User: The target is a probable molybdenum cofactor guanylyltransferase from Desulfatibacillum, and the binder is a 94-residue minibinder.

Target sequence: MNAKITIPNKPLSTANCAAAILAGGANSRMDGKNKAFLNINGKSIFEYLVNRLNPFFMEIFVISNNPREYLKYDLPVYSDLFTRRCSLNGVHSALTYAKAPFVFLAPCDMPFLQDGMIRLLLAEQDPKFDIIIPRTQAGYEPLCAIYSKRCLKPAARMLESDRLSIRSIFSQVRVKEIPEEKLYTADPQLASFINVNTPQDLEMARNKEKLNG

Starting design: MGPYGYHLKQLDENNFTIKFTAMFRGQLLILTINLTLEDMKRLVNDPDARVAFVEDIVRDNGVDPNDKEYVSLLREAIEEIVLIFEDQLKLLAQ

The predicted pose of the binder on its target:
């Protein structure tokens, strides 16, 4: 056996944006089971997300504080950089580990992420904005959004100051909101934003046939 | 002790690569280990083999053996990796 230590140079990448699957946090379990591995019609939620992301991203990785559960999928798995368990820590960690200057976040509780939504967010990228984020009547979708590495310092400051909401960084960076009418054009039912958080949500997912692979 | 990253790849029936990633002194450090199934079993079952392997990594990568923080990171990396190898060996035994 042999081992080599490297400090990576930023490899030349033609991809502008990586995808990070957020698989940890307070809501990662349902009845003691990892929600990422709950089965919908023969596949896990995690498998649906990976399959959805593969056509769009050359760089895909997982953020999880239980990394051993994900190692069999041949993807890099990183734990959160701060000890606080919050969504902002997931954002900061994803941006730190990514090789790309931008990261598309995809949480494991959104199994119905649509191709149209991914294409829309990627198409809305603009170098002068640090965050590209859906805005609905229900509010922002901060865990289905694109973040620039320019968010690293604001995110670190908020994490150190015990301000754990992702929204806490919005005043410090340039945010591009995607209006609801564009979202409906890309995803007519907004299926991308359906969360599976309860046994009832899981049963609805199994019964509705909204999973188009 | 910092947060870590892992990427385990089985190349064939007997050959594996694991990457261990840590933030060390403001930089991402990657330890890449190529090993056989026999090597994996040896590291899991023999703590002295772990110590010897850390010493090999220190020597072969030009790490200052008196840099206690760096050597401590490498020891911790091997211990974390052994936990992953225990899981892998259980999976392969099924």
């Amino acid at each position: 056996m042999n081992a080599k230590i490297t400090i990576p140079n930023k490899p030349l990448s033609t991809a502008n944006c990586a995808a990070a699957i957020l698989a940890g946090g307070a809501n990662s379990r349902m009845d003691g089971k990892n929600k990422a591995f709950l089965n919908i019609n023969g596949k896990s939620i995690f498998e649906y997300l990976v399959n959805r992301l593969n056509p769009f991203f050359m760089e895909i990785f997982v953020i999880s504080n239980n990394p051993r559960e994900y190692l069999k999928y041949d993807l890099p798995v990183y734990s959160d950089l701060f000890t606080r368990r919050c969504s902002l820590n997931g954002v900061h960690s994803a941006l730190t580990y990514a090789k790309a200057p931008f990261v598309f976040l995809a949480p494991c509780d959104m199994p119905f992420l649509q191709d149209g939504m991914i294409r829309l967010l990627l198409a809305e990228q603009d170098p002068k904005f640090d965050i590209i984020i859906p805005r609905t009547q229900a509010g922002y979708e901060p865990l289905c959004a694109i973040y620039s590495k320019r968010c690293l310092k604001p995110a670190a400051r908020m994490l150190e100051s015990d301000r754990l909401s992702i929204r806490s960084i919005f005043s410090q960076v340039r945010v591009k909101e995607i209006p609801e009418e564009k979202l409906y054009t890309a995803d007519p039912q907004l299926a991308s934003f359906i969360n599976v958080n309860t046994p009832q949500d899981l049963e609805m997912a199994r019964n509705k046939e909204k999973l188009n692979g | 002790m910092g947060p870590y990253g892992y990427h385990l790849k089985q190349l064939d029936e007997n050959n594996f690569t694991i990457k261990f990633t840590a933030m060390f002194r403001g930089q991402l450090l990657i330890l890449t280990i190529n090993l056989t199934l026999e090597d994996m079993k040896r590291l899991v079952n023999d703590p002295d083999a772990r110590v010897a392997f850390v010493e090999d990594i220190v020597r072969d990568n030009g790490v200052d053996p008196n840099d206690k923080e760096y050597v401590s990171l490498l020891r911790e990396a091997i211990e974390e990796i052994v936990l992953i190898f225990e899981d892998q060996l259980k999976l392969l035994a099924q």

How does the binder sit?

Model: All structures and binding outcomes here are computational estimates, and none has been measured. The binder's third strand pairs with target N2, K4 and T6, while side chains from its helices gather around target M1, A3 and I5. Its first strand follows the target's D74 to L81 loop, making backbone hydrogen bonds with V77 and S79. Its third helix meets the target helix carrying R68 and L71.

User: Does N34S disrupt the binder's association with the target?

Model: No, predicted association is essentially unaffected. Binder N34, on the third strand, hydrogen-bonds to target N2 through both backbone and side chain. The shorter serine keeps only the backbone bond, suggesting that the side-chain bond is dispensable. The starting design remains the running best.

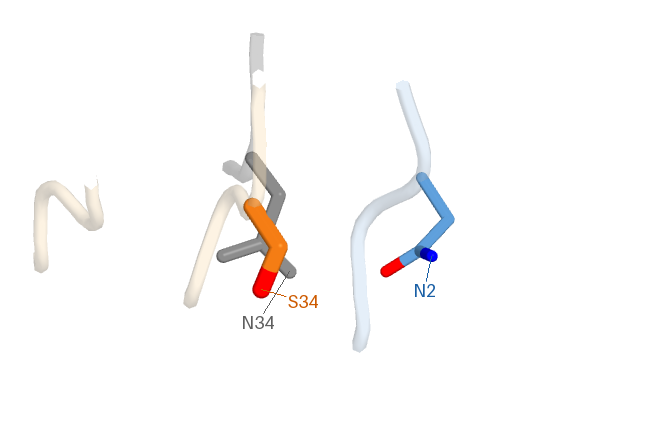
N34S beside target N2, with the old side chain gray, the new one orange and target residues blue. These views use one predicted model apiece and draw its polar contacts as dashes; a bond that most other predictions lack is treated as absent in the text.

User: State how N61H with L83Q alters the interaction.

Model: The predicted interaction is diminished, and both replacements are dropped. On the binder's second helix, histidine preserves the asparagine's hydrogen bonds to the backbone of target A3 and I5. On the third helix, Q83 bonds to target R68 through its side chain, where L83 uses its backbone. Binder Y70 also loses contact with target I5. Neither replacement can be blamed individually.

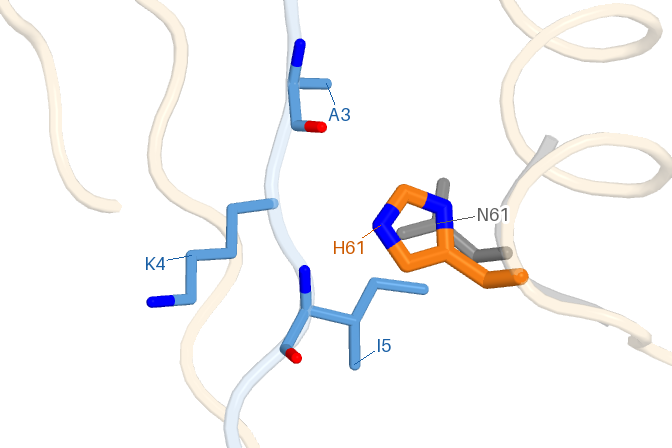
N61H with target A3, K4 and I5.

User: Relative to the running best, would Y6F with L29I be expected to raise or lower binding?

Model: Raise it, most likely, and this becomes the running best. On the binder's first strand, F6 keeps the backbone pairing with target V77 and the contact with P67, and adds L71. On the third strand, I29 gives up the leucine's packing against target I5 and only grazes T6. A ring without a hydroxyl may suit the nonpolar patch, but this step cannot separate the two replacements.

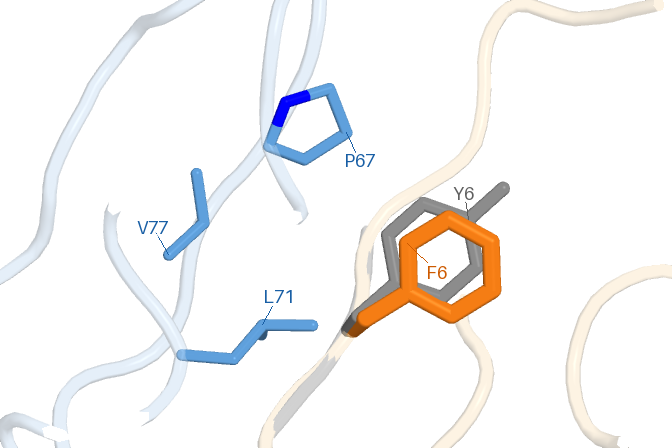
Y6F with target P67, L71 and V77.

User: Characterise the effect of D39E on binding.

Model: Neutral: modelled binding is about the same. In the running best, D39 on the first helix rests against target M1. The longer glutamate keeps that contact and hydrogen-bonds to the M1 backbone. A bond at a chain end may gain little over bonding to water. The binder keeps D39.

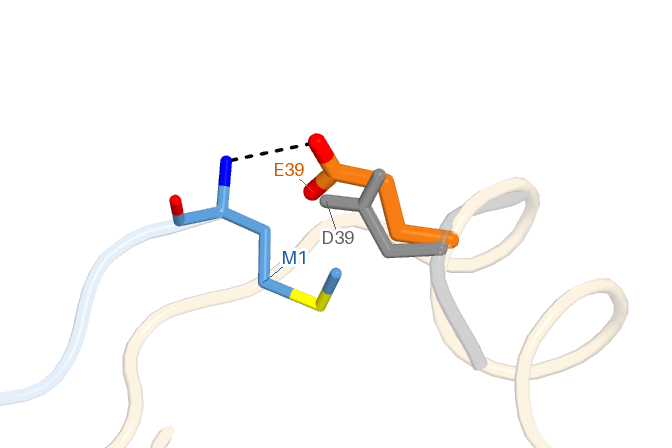
D39E next to target M1.

User: Does Q27N disrupt association?

Model: Yes, association is predicted to weaken, so Q27 stays. This third-strand glutamine lies against target I7, whereas asparagine, one methylene shorter, makes no lasting target contact. Both carry an amide, so reach is probably what matters.

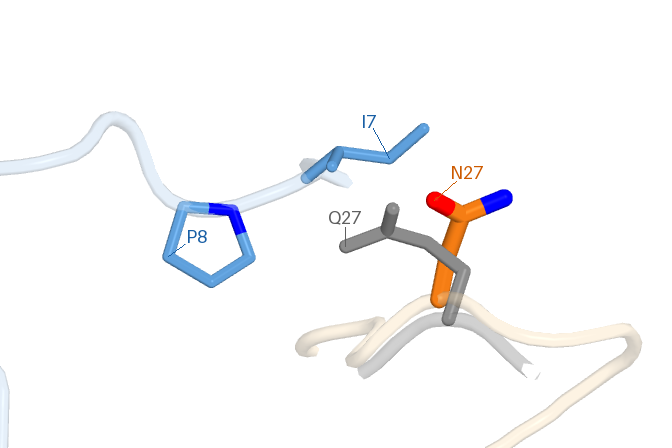
Q27N with target I7 and P8.

User: How does T21K alter the interaction?

Model: The computed interaction is diminished, and T21 is retained. From the binder's second strand, threonine sits against target Y78. Lysine keeps that contact and adds a hydrogen bond, while the first strand gains contacts with the target helix. However, binder Y70 and I84 lose target I5 and L71, respectively. The long, charged side chain may fit less comfortably, though these mixed changes do not settle the cause.

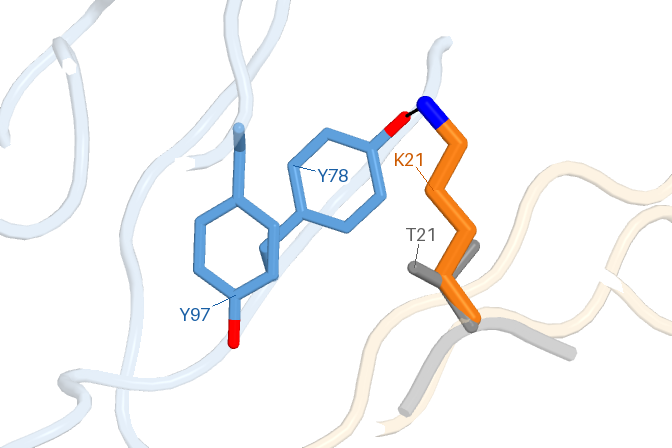
T21K with target Y78 and Y97.

User: Would L31K with L43M be expected to raise or lower binding?

Model: Lower it sharply, most likely, and neither is kept. Binder L31, on the third strand, only brushes target A3, K4 and I5, while L43, on the first helix, meets target M1. The variant cannot be placed reliably, so its contacts are unknown. Lysine may put a charge into nonpolar packing that supports the strand, but the methionine could also contribute.

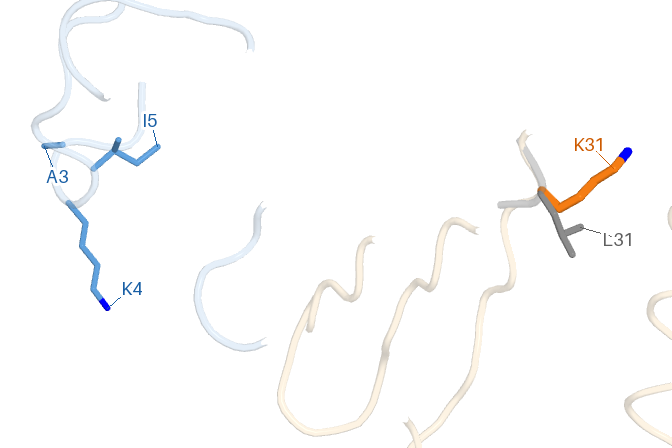
L31K with target A3, K4 and I5.

User: Characterise the effect of G5V with L74A.

Model: Strongly unfavourable: predicted binding suffers greatly, and the pair is discarded. Binder G5, on the first strand, skims target V77 and Y78, and L74, on the third helix, presses against target I5. No dependable bound arrangement emerges for the variant. Valine might crowd the target loop, and alanine might leave I5 poorly covered, but both explanations are inferences.

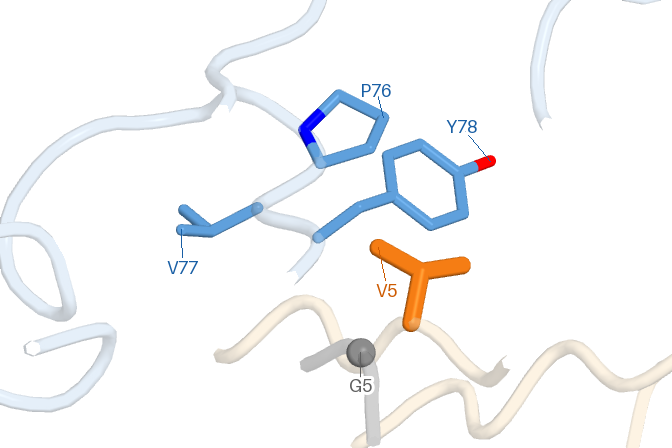
G5V with target P76, V77 and Y78.

User: Does H7Q with L8Y disrupt association?

Model: Yes, modelled association weakens, so the running best stands. Both positions are on the binder's first strand. Glutamine keeps the histidine's contacts with target L75 and P76 and a hydrogen bond to D74, but loses the packing against D74 and the bond to its backbone. Binder Y8 settles against target L71, which leucine only grazes, while binder F6 loses L71. The two rings may compete for that surface, although the histidine's loss could matter as much.

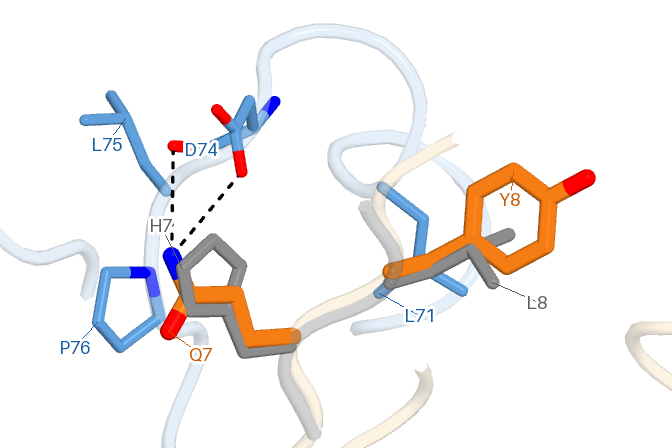
H7Q and L8Y with target L71, D74, L75 and P76.

User: State how F6D with I57V alters the interaction.

Model: The predicted interaction is greatly diminished, and neither carries forward. Binder F6 covers target P67 and L71, and I57, on the second helix, covers target A3 and I5. The variant's placement is too uncertain to give contacts. Aspartate would bring charge to one nonpolar patch and valine would remove a carbon from the other, so either or both could be responsible.

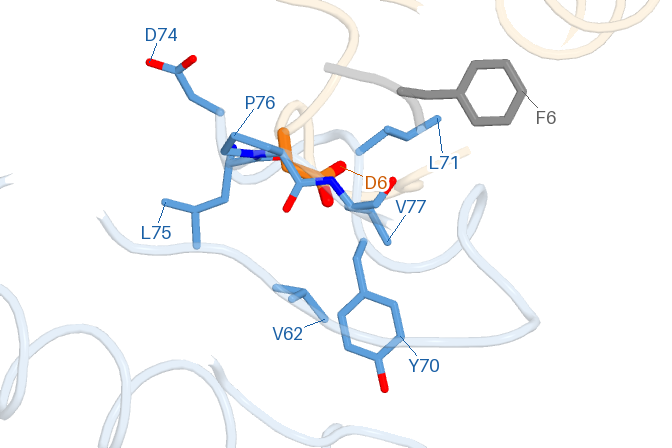
F6D laid onto the earlier design's pose, with target residues including L71, D74 and V77.

User: Relative to the running best, would N34L with D87N raise or lower binding?

Model: Lower it, according to the prediction, so both are set aside. Binder L34 keeps only the backbone bond to target N2. On the third helix, neutral N87 loses the aspartate's salt bridge to target R68. Since serine at 34 sheds the same side-chain bond without apparent cost, the salt bridge is the likelier cause. Leucine may carry its own penalty, though, and binder L35 also loses target M1.

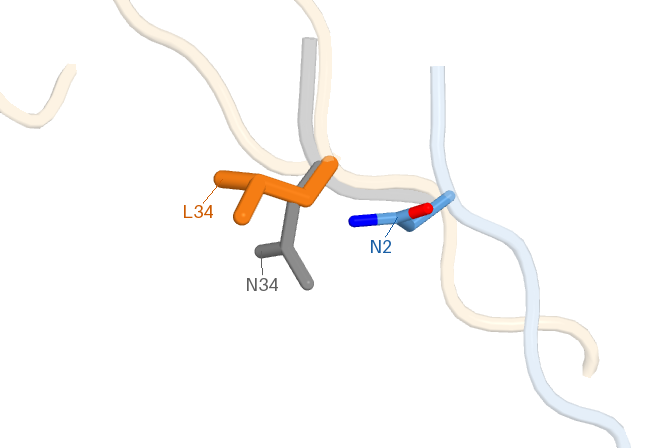
N34L beside target N2.

User: Characterise the effect of R42M.

Model: Neutral: computed binding is essentially unaltered. At this position on the binder's first helix, arginine and methionine both make only glancing contact with target M1, so the charge seems to contribute little. R42 stays.

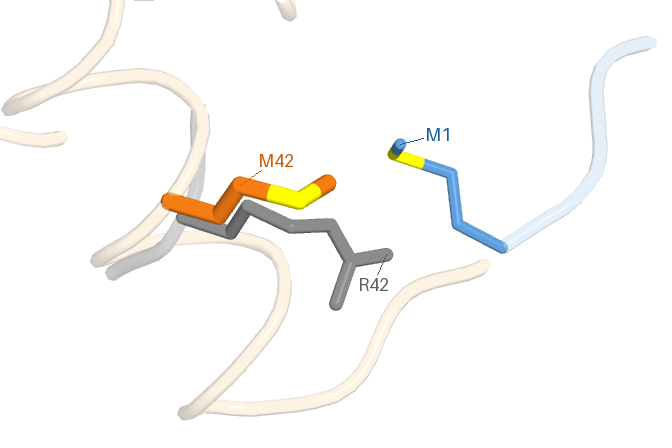
R42M near target M1.

User: Does L73F disrupt association?

Model: No, association is predicted to improve, and L73F joins Y6F and L29I in the running best. Neither leucine nor phenylalanine at this third-helix position touches the target consistently. Elsewhere, binder Y4 gains target P67 and binder F6 gains packing with target R68 and V77, while binder Y70 and I84 lose target I5 and L71. The larger ring may adjust the binder's own packing, but the contacts alone do not explain the gain, since similar shifts accompany T21K.

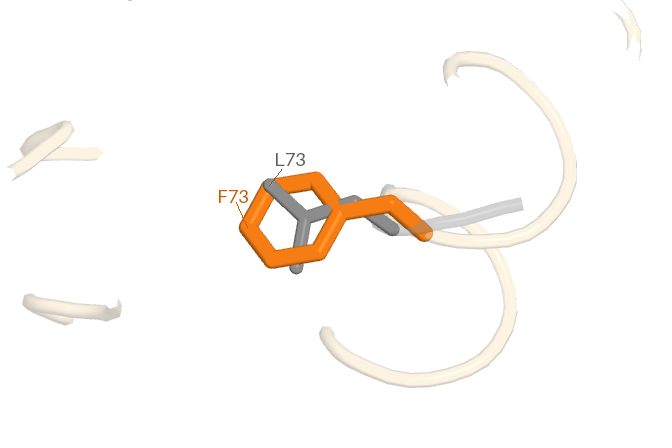
L73F, with no target residue close enough to be drawn.

User: How does I29L with F53Y alter the interaction?

Model: It leaves the predicted interaction about the same, and neither is adopted. The restored leucine at binder position 29, like isoleucine, only brushes the target around I5 and T6. On the second helix, Y53 keeps the phenylalanine's contact with target M1 but trades packing against A3 for a hydrogen bond to the N2 backbone. These changes may roughly balance.

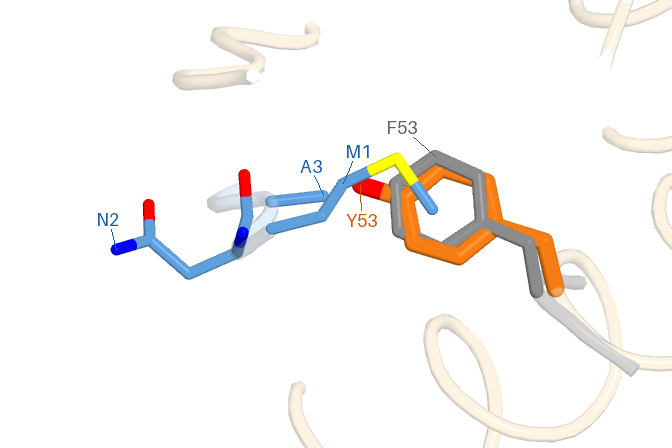
F53Y with target M1, N2 and A3.

User: Would F6Y be expected to raise or lower binding?

Model: Neither; binding is expected to stay about level, so F6 remains. Tyrosine keeps the ring's contacts with target P67, R68, L71 and V77, and adds hydrogen bonds to the backbone of P67 and L71. Those may only repay the cost of taking its hydroxyl out of water. Either ring serves in this design, which cautions against crediting the earlier gain to Y6F alone.

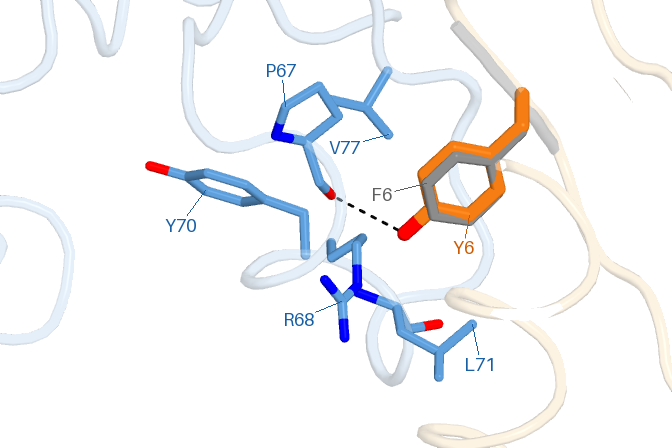
F6Y with target P67, R68, Y70, L71 and V77.

User: Characterise the effect of P3D with L8Q.

Model: Strongly unfavourable: modelled binding falls steeply, and both are rejected. Binder P3, in a loop, rests against target L81. Aspartate hydrogen-bonds to target S79 and the backbone of L81 and F82, but sits close to the negative charge of D80. Glutamine at binder position 8 loses the leucine's packing with target L71, and binder F6 loses its packing with target P67, R68 and V77. Charge repulsion and lost nonpolar contact are both plausible causes.

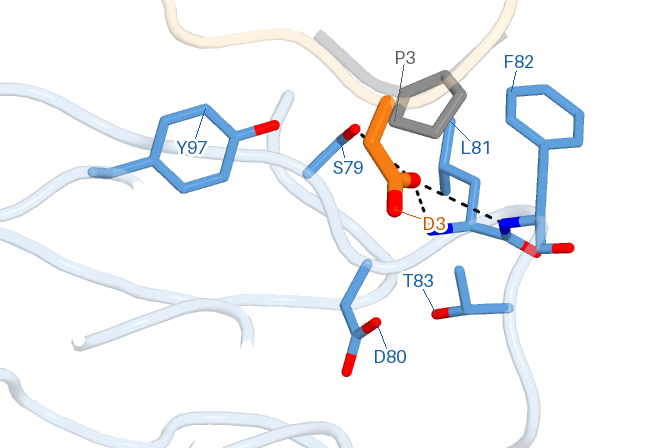
P3D with target residues including S79, D80, L81 and F82.

User: Does Y70N disrupt association?

Model: No, predicted association is largely unaffected, and Y70 stays. In the running best, this third-helix tyrosine only grazes target I5. Asparagine makes no persistent target contact, and binder L74 also loses I5. Binder I57 and N61 may cover that residue well enough without them.

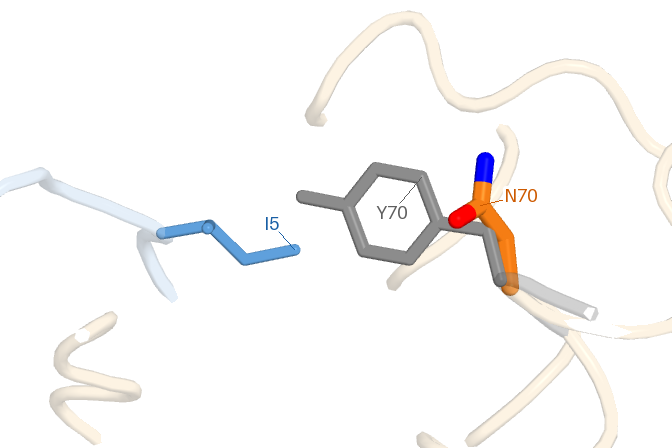
Y70N with target I5.

User: Which design is best overall?

Model: The one carrying Y6F, L29I and L73F. It is predicted to bind far better than the start, and its interface is modelled with confidence.

Final design: MGPYGFHLKQLDENNFTIKFTAMFRGQLIILTINLTLEDMKRLVNDPDARVAFVEDIVRDNGVDPNDKEYVSFLREAIEEIVLIFEDQLKLLAQ

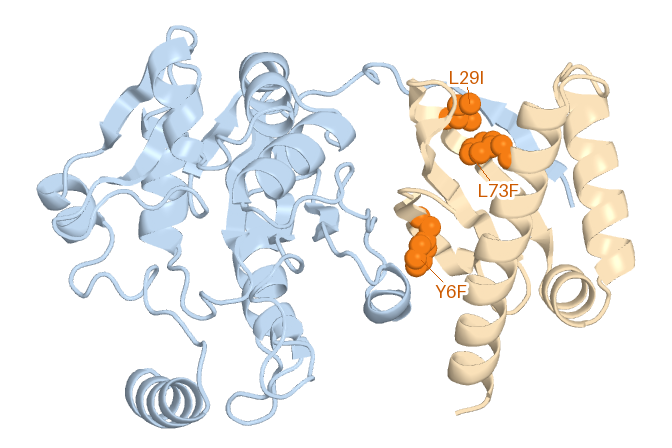
The whole final complex, with the target pale blue, the binder pale orange and the side chains that differ from the start as orange spheres.

User: What does this target want from a binder?

Model: The predictions favour backbone pairing at two sites, surrounded by nonpolar packing. Binder I30, T32 and N34 pair with the target's N-terminal strand, while binder L43, F53 and I57 cover target M1, A3 and I5. Binder Y4 and F6 pair with target S79 and V77.

Among binder side chains, they favour phenylalanine or tyrosine at 6 against target P67 and L71, threonine over lysine at 21, glutamine's reach at 27, and phenylalanine over leucine at 73, away from direct contact. Paired replacements suggest, less firmly, keeping glycine at 5, histidine at 7 by target D74, leucine at 8 and 31, asparagine at 61, and an acid at 87 facing target R68. Positions 34, 39, 42 and 70 tolerate the single replacements tried.

The predictions argue against charge at binder positions 6 and 31 and against an acid near target D80, though each comes with a second replacement. Extra hydrogen bonds alone bring no predicted gain here, so preserving the strand pairing and the packing around it appears the better priority.